Target, a bacterial DUF2241 domain-containing protein: MVAETDLTVLLKNLNPVASSENYVFTTLPANKLTNTLVSAAKGMFQEREGTTLILPLAAAKQAELQFEGCYRCITCEVHSSLEAVGMTAAMSSALGKAGISANVVAAYYHDHIFVPFENVDLALEVLASLSH

Starting binder, a 120-residue nanobody (VHH): QVQLVETGGGLVQAGGSLRLSCAASGNGIRLYEFGWFRQAPGKQRELVAAIYPSGRTYYADSVKGRFTISRDNTKGSVYLQMNSLKPEDTAVYYCAAERIVSIDDKERYWGRGTQVTVSS

Computed backbone of the complex, before any changes:
């Protein structure tokens, strides 16, 4: 599938889809990562202070990890180029203006946006409004 | 476009309370940020409180703990509950609205204002 770079076309075709699962952000030292946690993680990011894990809520509870908040993942199904200009900024700005705390992950194929679970419906409405 | 009409202003003694109301009409009210601004004679208009579509709020330091902003999207209403009023709160209070999604242009809509006078 060919990645899209025209901002207007990208915004019209975002097709945001919310996850059914709840996610949490947590961190662990690298020497405390287990195969179970790595396999369960939706995402990982290595930082100087430890490795960030984006985990299903159930997995984090089962591992007795500390975390704050509870998020849903909104995946924008449009395939965007990593070179595309403006799409992440437009989404982040709109969500911020709505008062929604958003954590954006611009992955290889899609942008993923983690929002507090209570804001997921509003976030979908905000993202849909970008096509207008 | 949004039309805004403020009510609830008046004269009140220091230490008293007032509740301002802003009737907002227009399409897509859910996607607007609302705010209350005030302007005292000879001063610039200043933001007093704001409320996002999510319900998250902002307050200027001068009113924190005394004023509460709220919104009712079903009725299209925005409120400012003002408690422990001080003479320095005397001003014309304006309701403002701004659509959160604008790629090219942002435009803020204003009401006509309602006078609040706090006597000592």
């Amino acid at each position: 599938m060919v990645a899209e770079t025209d901002l207007t076309v990208l915004l019209k075709n975002l097709n945001p889809v919310a996850s059914s699962e709840n996610y949490v952000f947590t961190t662990l030292p690298a020497n405390k990562l287990t195969n179970t946690l790595v396999s369960a993680a939706k995402g990982m990011f290595q930082e100087r202070e430890g490795t960030t894990l984006i985990l299903p809520l159930a997995a984090a509870k089962q591992a007795e990890l500390q975390f704050e908040g509870c998020y849903r993942c909104i995946t924008c199904e449009v395939h965007s180029s990593l070179e595309a200009v403006g799409m992440t900024a437009a989404m982040s700005s709109a969500l911020g203006k709505a008062g929604i705390s958003a954590n954006v992950v611009a992955a290889y194929y899609h942008d993923h946006i983690f929002v507090p679970f209570e804001n997921v419906d509003l976030a979908l409405e905000v993202l849909a409004s970008l096509s207008h | 476009q949004v039309q805004l009409v403020e009510t609830g202003g008046g004269l009140v003694q220091a230490g008293g309370s007032l509740r301002l109301s802003c009737a907002a009409s227009g399409n897509g009210i859910r996607l607007y940020e609302f705010g209350w601004f005030r302007q005292a004679p000879g001063k610039q208009r200043e933001l007093v409180a704001a409320i996002y579509p999510s319900g998250r709020t902002y307050y200027a330091d001068s009113v924190k703990g005394r004023f509460t902003i709220s919104r009712d999207n079903t009725k299209g209403s925005v409120y400012l509950q003002m408690n422990s009023l001080k003479p320095e709160d005397t001003a014309v209070y304006y309701c403002a609205a701004e659509r959160i999604v604008s790629i090219d242009d942002k435009e803020r809509y204003w009401g006509r204002g309602t006078q609040v006078t706090v006597s000592s």

The site is largely helical, spanning target residues Ala89 to Ala98 and Asn119 to Leu130, with Gly99 in an adjoining loop. Binder Arg30 and Leu31 in CDR1 meet target Glu125. In CDR2, Tyr52, Pro53 and Ser54 gather around target Ala98 and Gly99, while in CDR3, Ile100 and Val101 lie against target Lys97, Ala98, Val126, Ser129 and Leu130. Numbering is sequential along each chain and follows no antibody scheme.

All structures, and all judgments of whether binding rises, falls or holds, are computed rather than measured. Each mutant is built from and compared with the incumbent, the best design up to that point.

Glutamine in place of Tyr52 is expected to enhance affinity greatly. The tyrosine packs against target Ala98 and Gly99. Glutamine keeps that packing and adds hydrogen bonds to the backbone of target Gly96 and Lys97, and an unfavorable approach of binder Lys106 to Lys97 disappears. A flexible amide probably suits the exposed backbone at this helix end better than a rigid ring does. This mutant becomes the incumbent.

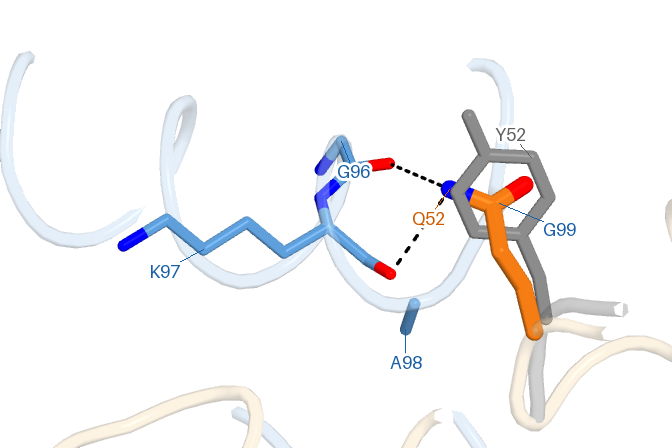
Glutamine in place of Tyr52 beside target Gly96 to Gly99, with the old side chain gray, the new one orange and target residues blue. In every panel, a dashed line is a polar contact in that particular model; the text goes by what most predictions agree on, which may be fewer bonds.

A mutant with phenylalanine in place of Leu31, aspartate in place of Ser54, alanine in place of Arg99 and valine in place of Ile103 is predicted to bind far more weakly. It cannot be placed on the target with confidence. Leu31 and Ser54 are the likelier sensitive points, since the former rests on target Glu125 and Val126 and the latter hydrogen-bonds to the backbone of Ala98 and Gly99, but no mutation is isolated.

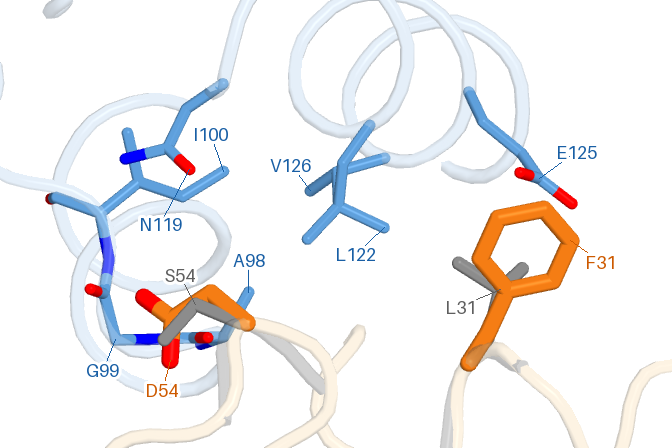
Aspartate at 54 and phenylalanine at 31, laid onto the incumbent's pose near target Ala98, Gly99, Glu125 and Val126.

With asparagine in place of binder Ile100, predicted binding is sharply reduced. The isoleucine lies against target Lys97, Ala98 and Val126, and the mutant has no reliable binding mode. In this incumbent's arrangement, a small polar amide seems a poor substitute for that nonpolar contact.

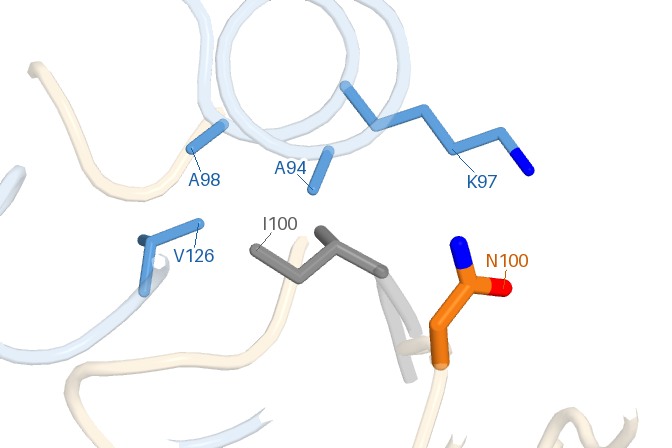
Asparagine in place of binder Ile100, with target Ala94, Lys97, Ala98 and Val126.

Leucine in place of binder Ile100 is predicted to be deleterious. The side chain gives up target Ala98 and Val126 to lie on Ser93 and Lys97, and binder Val101 leaves target Leu130. New salt bridges from binder Glu33 and Glu98 to target Lys97 do not compensate. Because leucine is about as hydrophobic as isoleucine, the difference probably lies in shape.

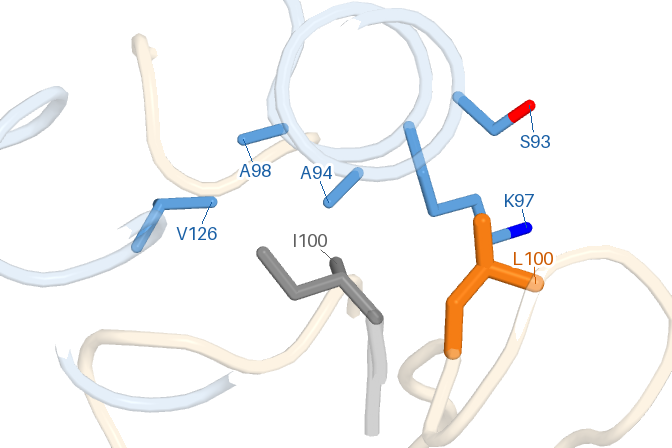
Leucine in place of binder Ile100, with target Ser93, Ala94, Lys97, Ala98 and Val126.

Lysine in place of Leu31 is predicted to diminish binding severely. The leucine's packing on target Glu125 and Val126 gives way to an uncertain placement of the whole binder. Although lysine could in principle pair with the glutamate, a long, charged side chain appears ill suited to the nonpolar contact here.

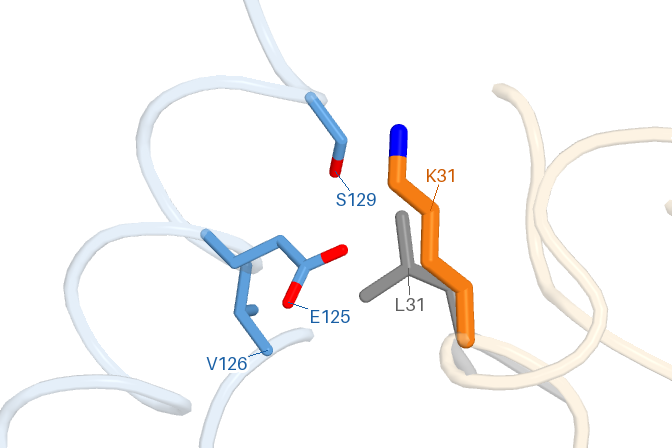
Lysine in place of Leu31, laid onto the incumbent's pose beside target Glu125, Val126 and Ser129.

Combining histidine in place of Arg56, lysine in place of Arg99, histidine in place of Ile100 and leucine in place of Ile103 is expected to reduce affinity greatly. No dependable complex emerges. Of the replaced residues, only Ile100 is in substantial contact with the target, which makes its loss a plausible but unproven cause.

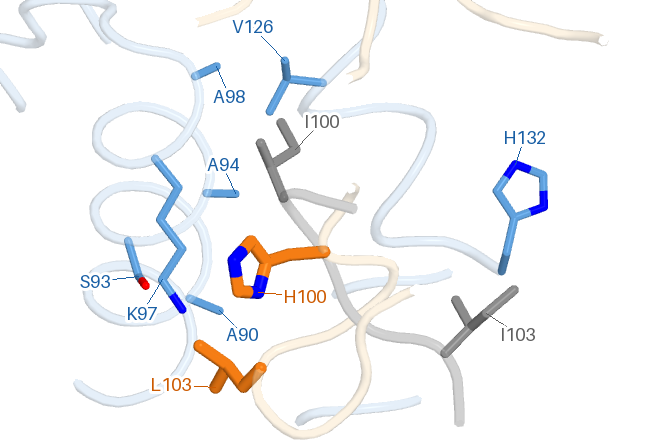
Histidine at 100 and leucine at 103, with target Ala90, Ser93, Ala94, Lys97, Ala98, Val126 and His132.

Predicted binding is reduced by asparagine in place of Arg30. The salt bridge to target Glu125 becomes a hydrogen bond from a shorter, neutral side chain, which is probably a weaker anchor. Binder Glu33 gains a salt bridge to target Lys97, while Ile100 and Val101 lose their packing on target Ala98, Val126 and Leu130.

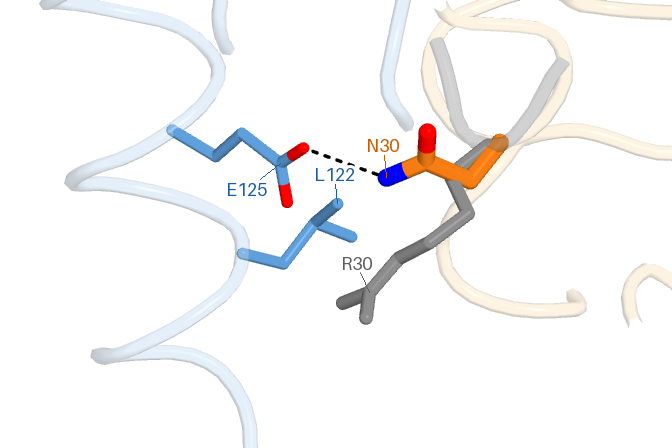
Asparagine in place of Arg30, with target Leu122 and Glu125.

A mutant carrying methionine in place of Arg30, proline in place of Leu31, aspartate in place of Pro53 and lysine in place of Val101 is predicted to bind much more weakly. Its position on the target is unresolved. It removes the charge that pairs with target Glu125 and puts charges where the incumbent touches target Ala98, Leu122 and Leu130, all nonpolar. Any of these changes could contribute.

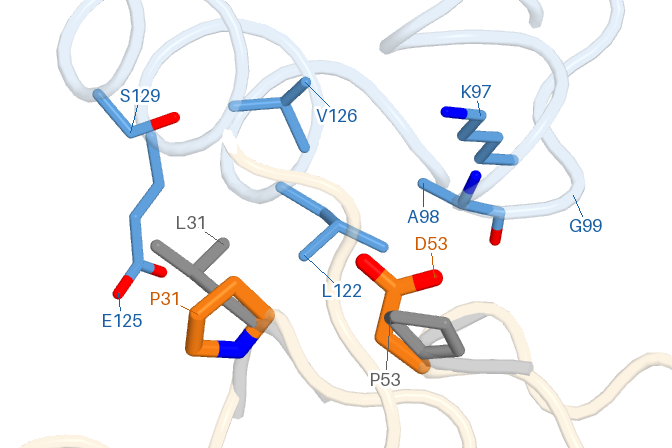
Aspartate at 53 and proline at 31, laid onto the incumbent's pose near target Ala98, Leu122, Glu125 and Val126.

Tyrosine in place of Leu31 is predicted to be strongly deleterious. The model no longer settles on a binding mode, and the aromatic ring may be too bulky for the space leucine occupies against target Glu125 and Val126.

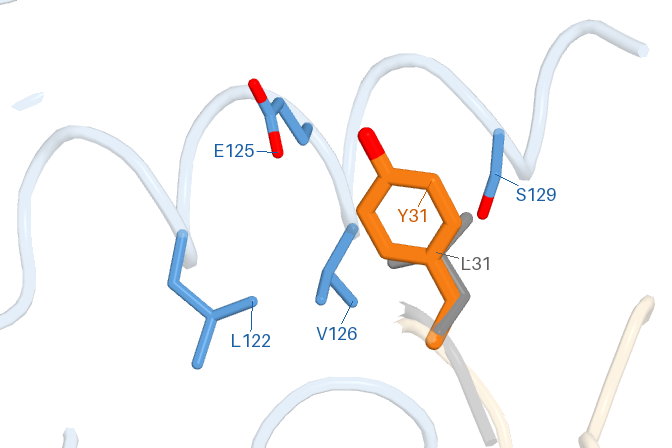
Tyrosine in place of Leu31, with target Leu122, Glu125, Val126 and Ser129.

Asparagine in place of Ser54 is expected to reduce affinity. It retains the backbone-to-backbone hydrogen bond with target Ala98 and the contacts with Gly99, but loses serine's additional hydrogen bond to the Ala98 backbone. That small difference may not be the whole explanation, as the longer amide could also fit poorly against the loop.

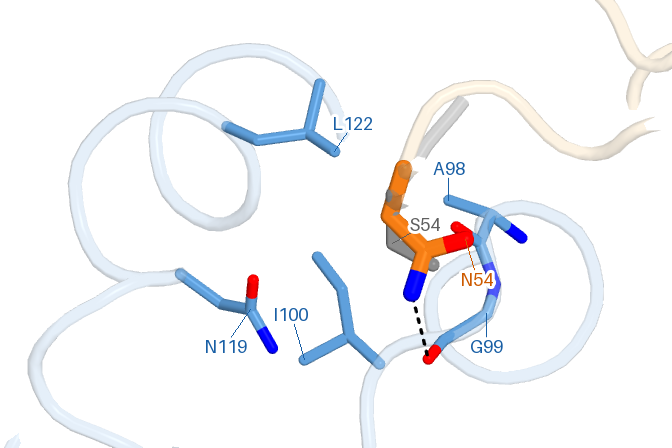
Asparagine in place of Ser54, with target Ala98, Gly99, Ile100, Asn119 and Leu122.

When asparagine stands in place of Leu31, predicted binding is greatly reduced. No trustworthy pose remains. Asparagine is close to leucine in size, so its polarity is the likely drawback next to target Val126 and the aliphatic part of Glu125.

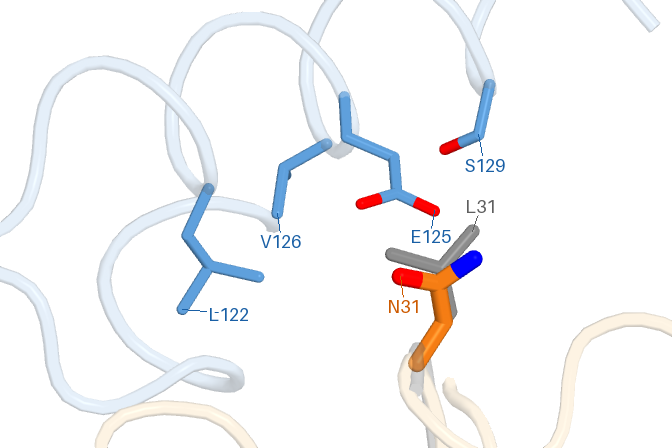
Asparagine in place of Leu31, laid onto the incumbent's pose beside target Leu122, Glu125, Val126 and Ser129.

Together, serine in place of Arg30, asparagine in place of Leu31, tyrosine in place of Ile100 and glutamate in place of Ile103 are predicted to diminish binding sharply. The complex is again poorly defined. Asparagine at 31 has that effect alone, so the result says little about the other mutations.

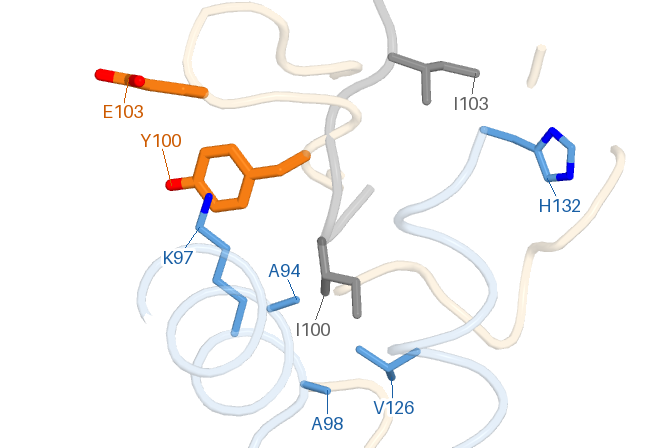
Tyrosine at 100 and glutamate at 103, laid onto the incumbent's pose with target Ala94, Lys97, Ala98, Val126 and His132.

Tryptophan in place of Pro53 is expected to reduce affinity severely. Proline fits against target Ala98 and Leu122, whereas the mutant finds no convincing placement. The large indole may not fit there, and CDR2 may also depend on the backbone rigidity that proline supplies.

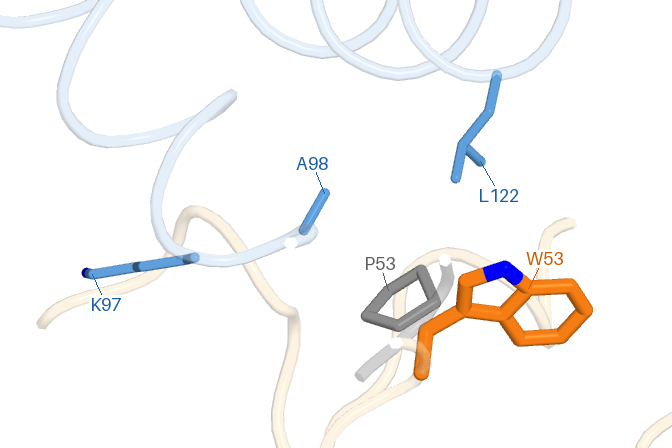
Tryptophan in place of Pro53, with target Lys97, Ala98 and Leu122.

Valine in place of Leu31 is predicted to boost binding. It touches the same target residues, Glu125 and Val126, but the pose shifts. Binder Glu33 forms a salt bridge with target Lys97, and binder Glu98 packs against that lysine. Meanwhile, binder Ile100 leaves target Ala98 and Val126, and Val101 leaves Leu130. Similar exchanges occur in mutants predicted to bind more weakly, so they do not explain the gain by themselves. A smaller side chain that remains nonpolar may let the binder seat more comfortably. This mutant is the new incumbent and carries both Val31 and Gln52.

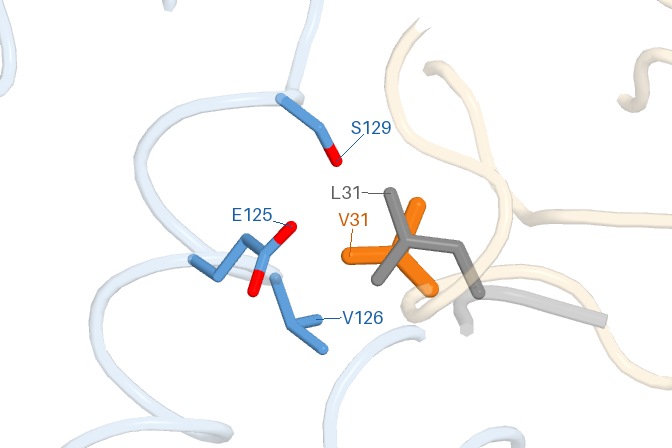
Valine in place of Leu31, with target Glu125, Val126 and Ser129.

With isoleucine in place of Val31, tyrosine in place of Gln52, glycine in place of Ser54 and tyrosine in place of Ile100, predicted binding is heavily reduced. The binder's placement becomes uncertain. Restoring tyrosine at 52 removes the amide that bonds to the backbone of target Gly96 and Lys97, a likely cost, although the other mutations also alter contact residues.

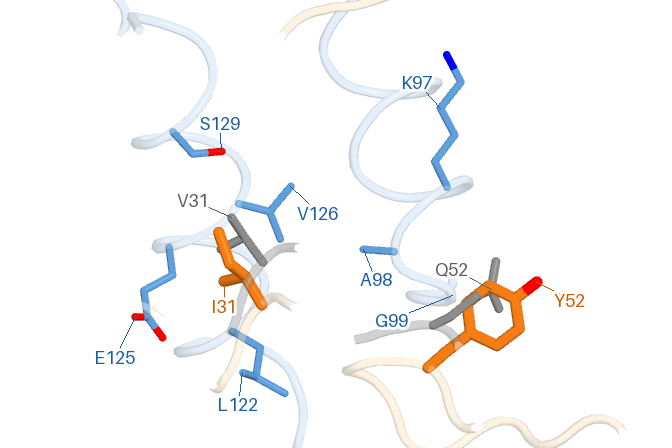
Tyrosine at 52 and isoleucine at 31, near target Lys97, Ala98, Gly99, Glu125 and Val126.

The combination of aspartate in place of Pro53, proline in place of Ser54, lysine in place of Arg99 and aspartate in place of Ser102 is predicted to be highly deleterious. It yields no credible pose. Proline at 54 lacks a backbone NH and could disrupt the pairing with target Ala98. Also replaced is Arg99, which in this incumbent hydrogen-bonds to the backbone of target Ser129 and His132. The individual effects cannot be separated.

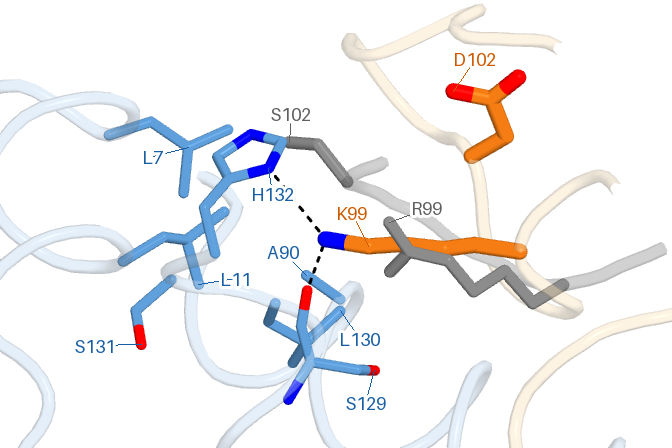
Lysine at 99 and aspartate at 102, with target Leu7, Leu11, Ala90 and Ser129 to His132.

Valine in place of Ser54 leaves predicted binding essentially unchanged. The hydroxyl's hydrogen bonds are lost, as is the bond from binder Gln52 to target Gly96. However, the backbone pairing with target Ala98 survives, and valine packs on both Ala98 and Gly99. Compact nonpolar contact apparently offsets the lost polar bonds. The incumbent keeps its serine.

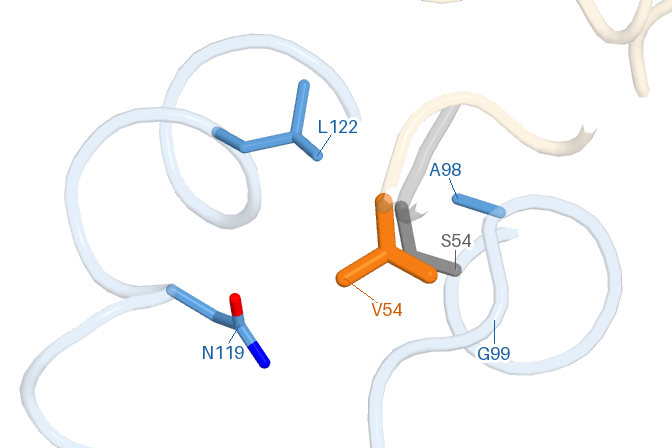
Valine in place of Ser54, with target Ala98, Gly99, Asn119 and Leu122.

A mutant with valine in place of Ser54, aspartate in place of Tyr58, asparagine in place of Ile100 and glycine in place of Ser102 is predicted to bind more tightly. Val54 makes the same contacts as before, Asp58 has no stable contact with the target, and Gly102 only grazes it. Where binder Ile100 lies on target Ala94 and Lys97, asparagine packs on Ser93 and Lys97 and hydrogen-bonds to both the side chain and backbone of Ser93. Hydrogen bonds to target Gly96, Ser131 and His132 are lost.

Asparagine at 100 is strongly unfavorable as a lone mutation in the earlier incumbent, so its effect appears to depend on context, perhaps the shifted pose or a more flexible CDR3 containing Gly102. Valine at 54 is predicted to be neutral alone, and the gain cannot be assigned to any one mutation. All four are carried forward.

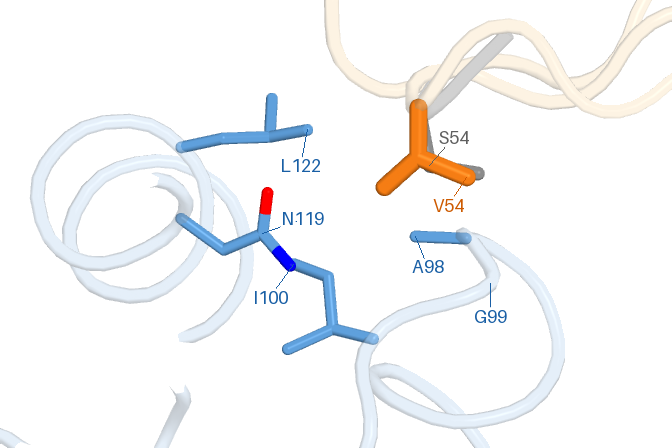
Valine in place of Ser54, with target Ala98, Gly99, Ile100, Asn119 and Leu122.

This mutant is the best design overall. It differs from the start by Val31, Gln52, Val54, Asp58, Asn100 and Gly102 and is predicted to bind far more tightly, although confidence in its modelled interface is only moderate.

Final binder: QVQLVETGGGLVQAGGSLRLSCAASGNGIRVYEFGWFRQAPGKQRELVAAIQPVGRTDYADSVKGRFTISRDNTKGSVYLQMNSLKPEDTAVYYCAAERNVGIDDKERYWGRGTQVTVSS

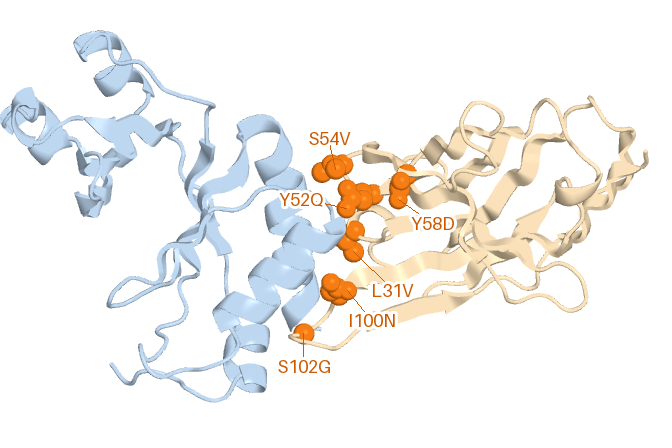
The final complex, with the target pale blue, the binder pale orange and side chains that differ from the start as orange spheres.

The predictions favor a binder whose CDR1 and CDR2 fit closely around target Lys97 to Gly99 and Leu122 to Val126. Glutamine at 52, which bonds to the target backbone, and a small aliphatic residue at 31, preferably valine, have the clearest support. Arginine is favored at 30 to pair with target Glu125, proline at 53 to lie on Ala98 and Leu122, and a compact serine or valine at 54 with its backbone bonded to Ala98. In the final model, binder Glu33 and Glu98 form salt bridges with target Lys97, Arg99 bonds to Ser129, and Ile103 packs on Leu7, Gly86 and Ala89, though none of these is tested alone. Binder Lys106 again sits near the like charge of target Lys97.

Position 100 must match its surroundings: isoleucine is preferred in the earlier pose, while asparagine reaching target Ser93 is supported only alongside its companion mutations. The predictions disfavor aromatic, charged or polar side chains at 31, great bulk at 53, asparagine at 54 and loss of the positive charge at 30.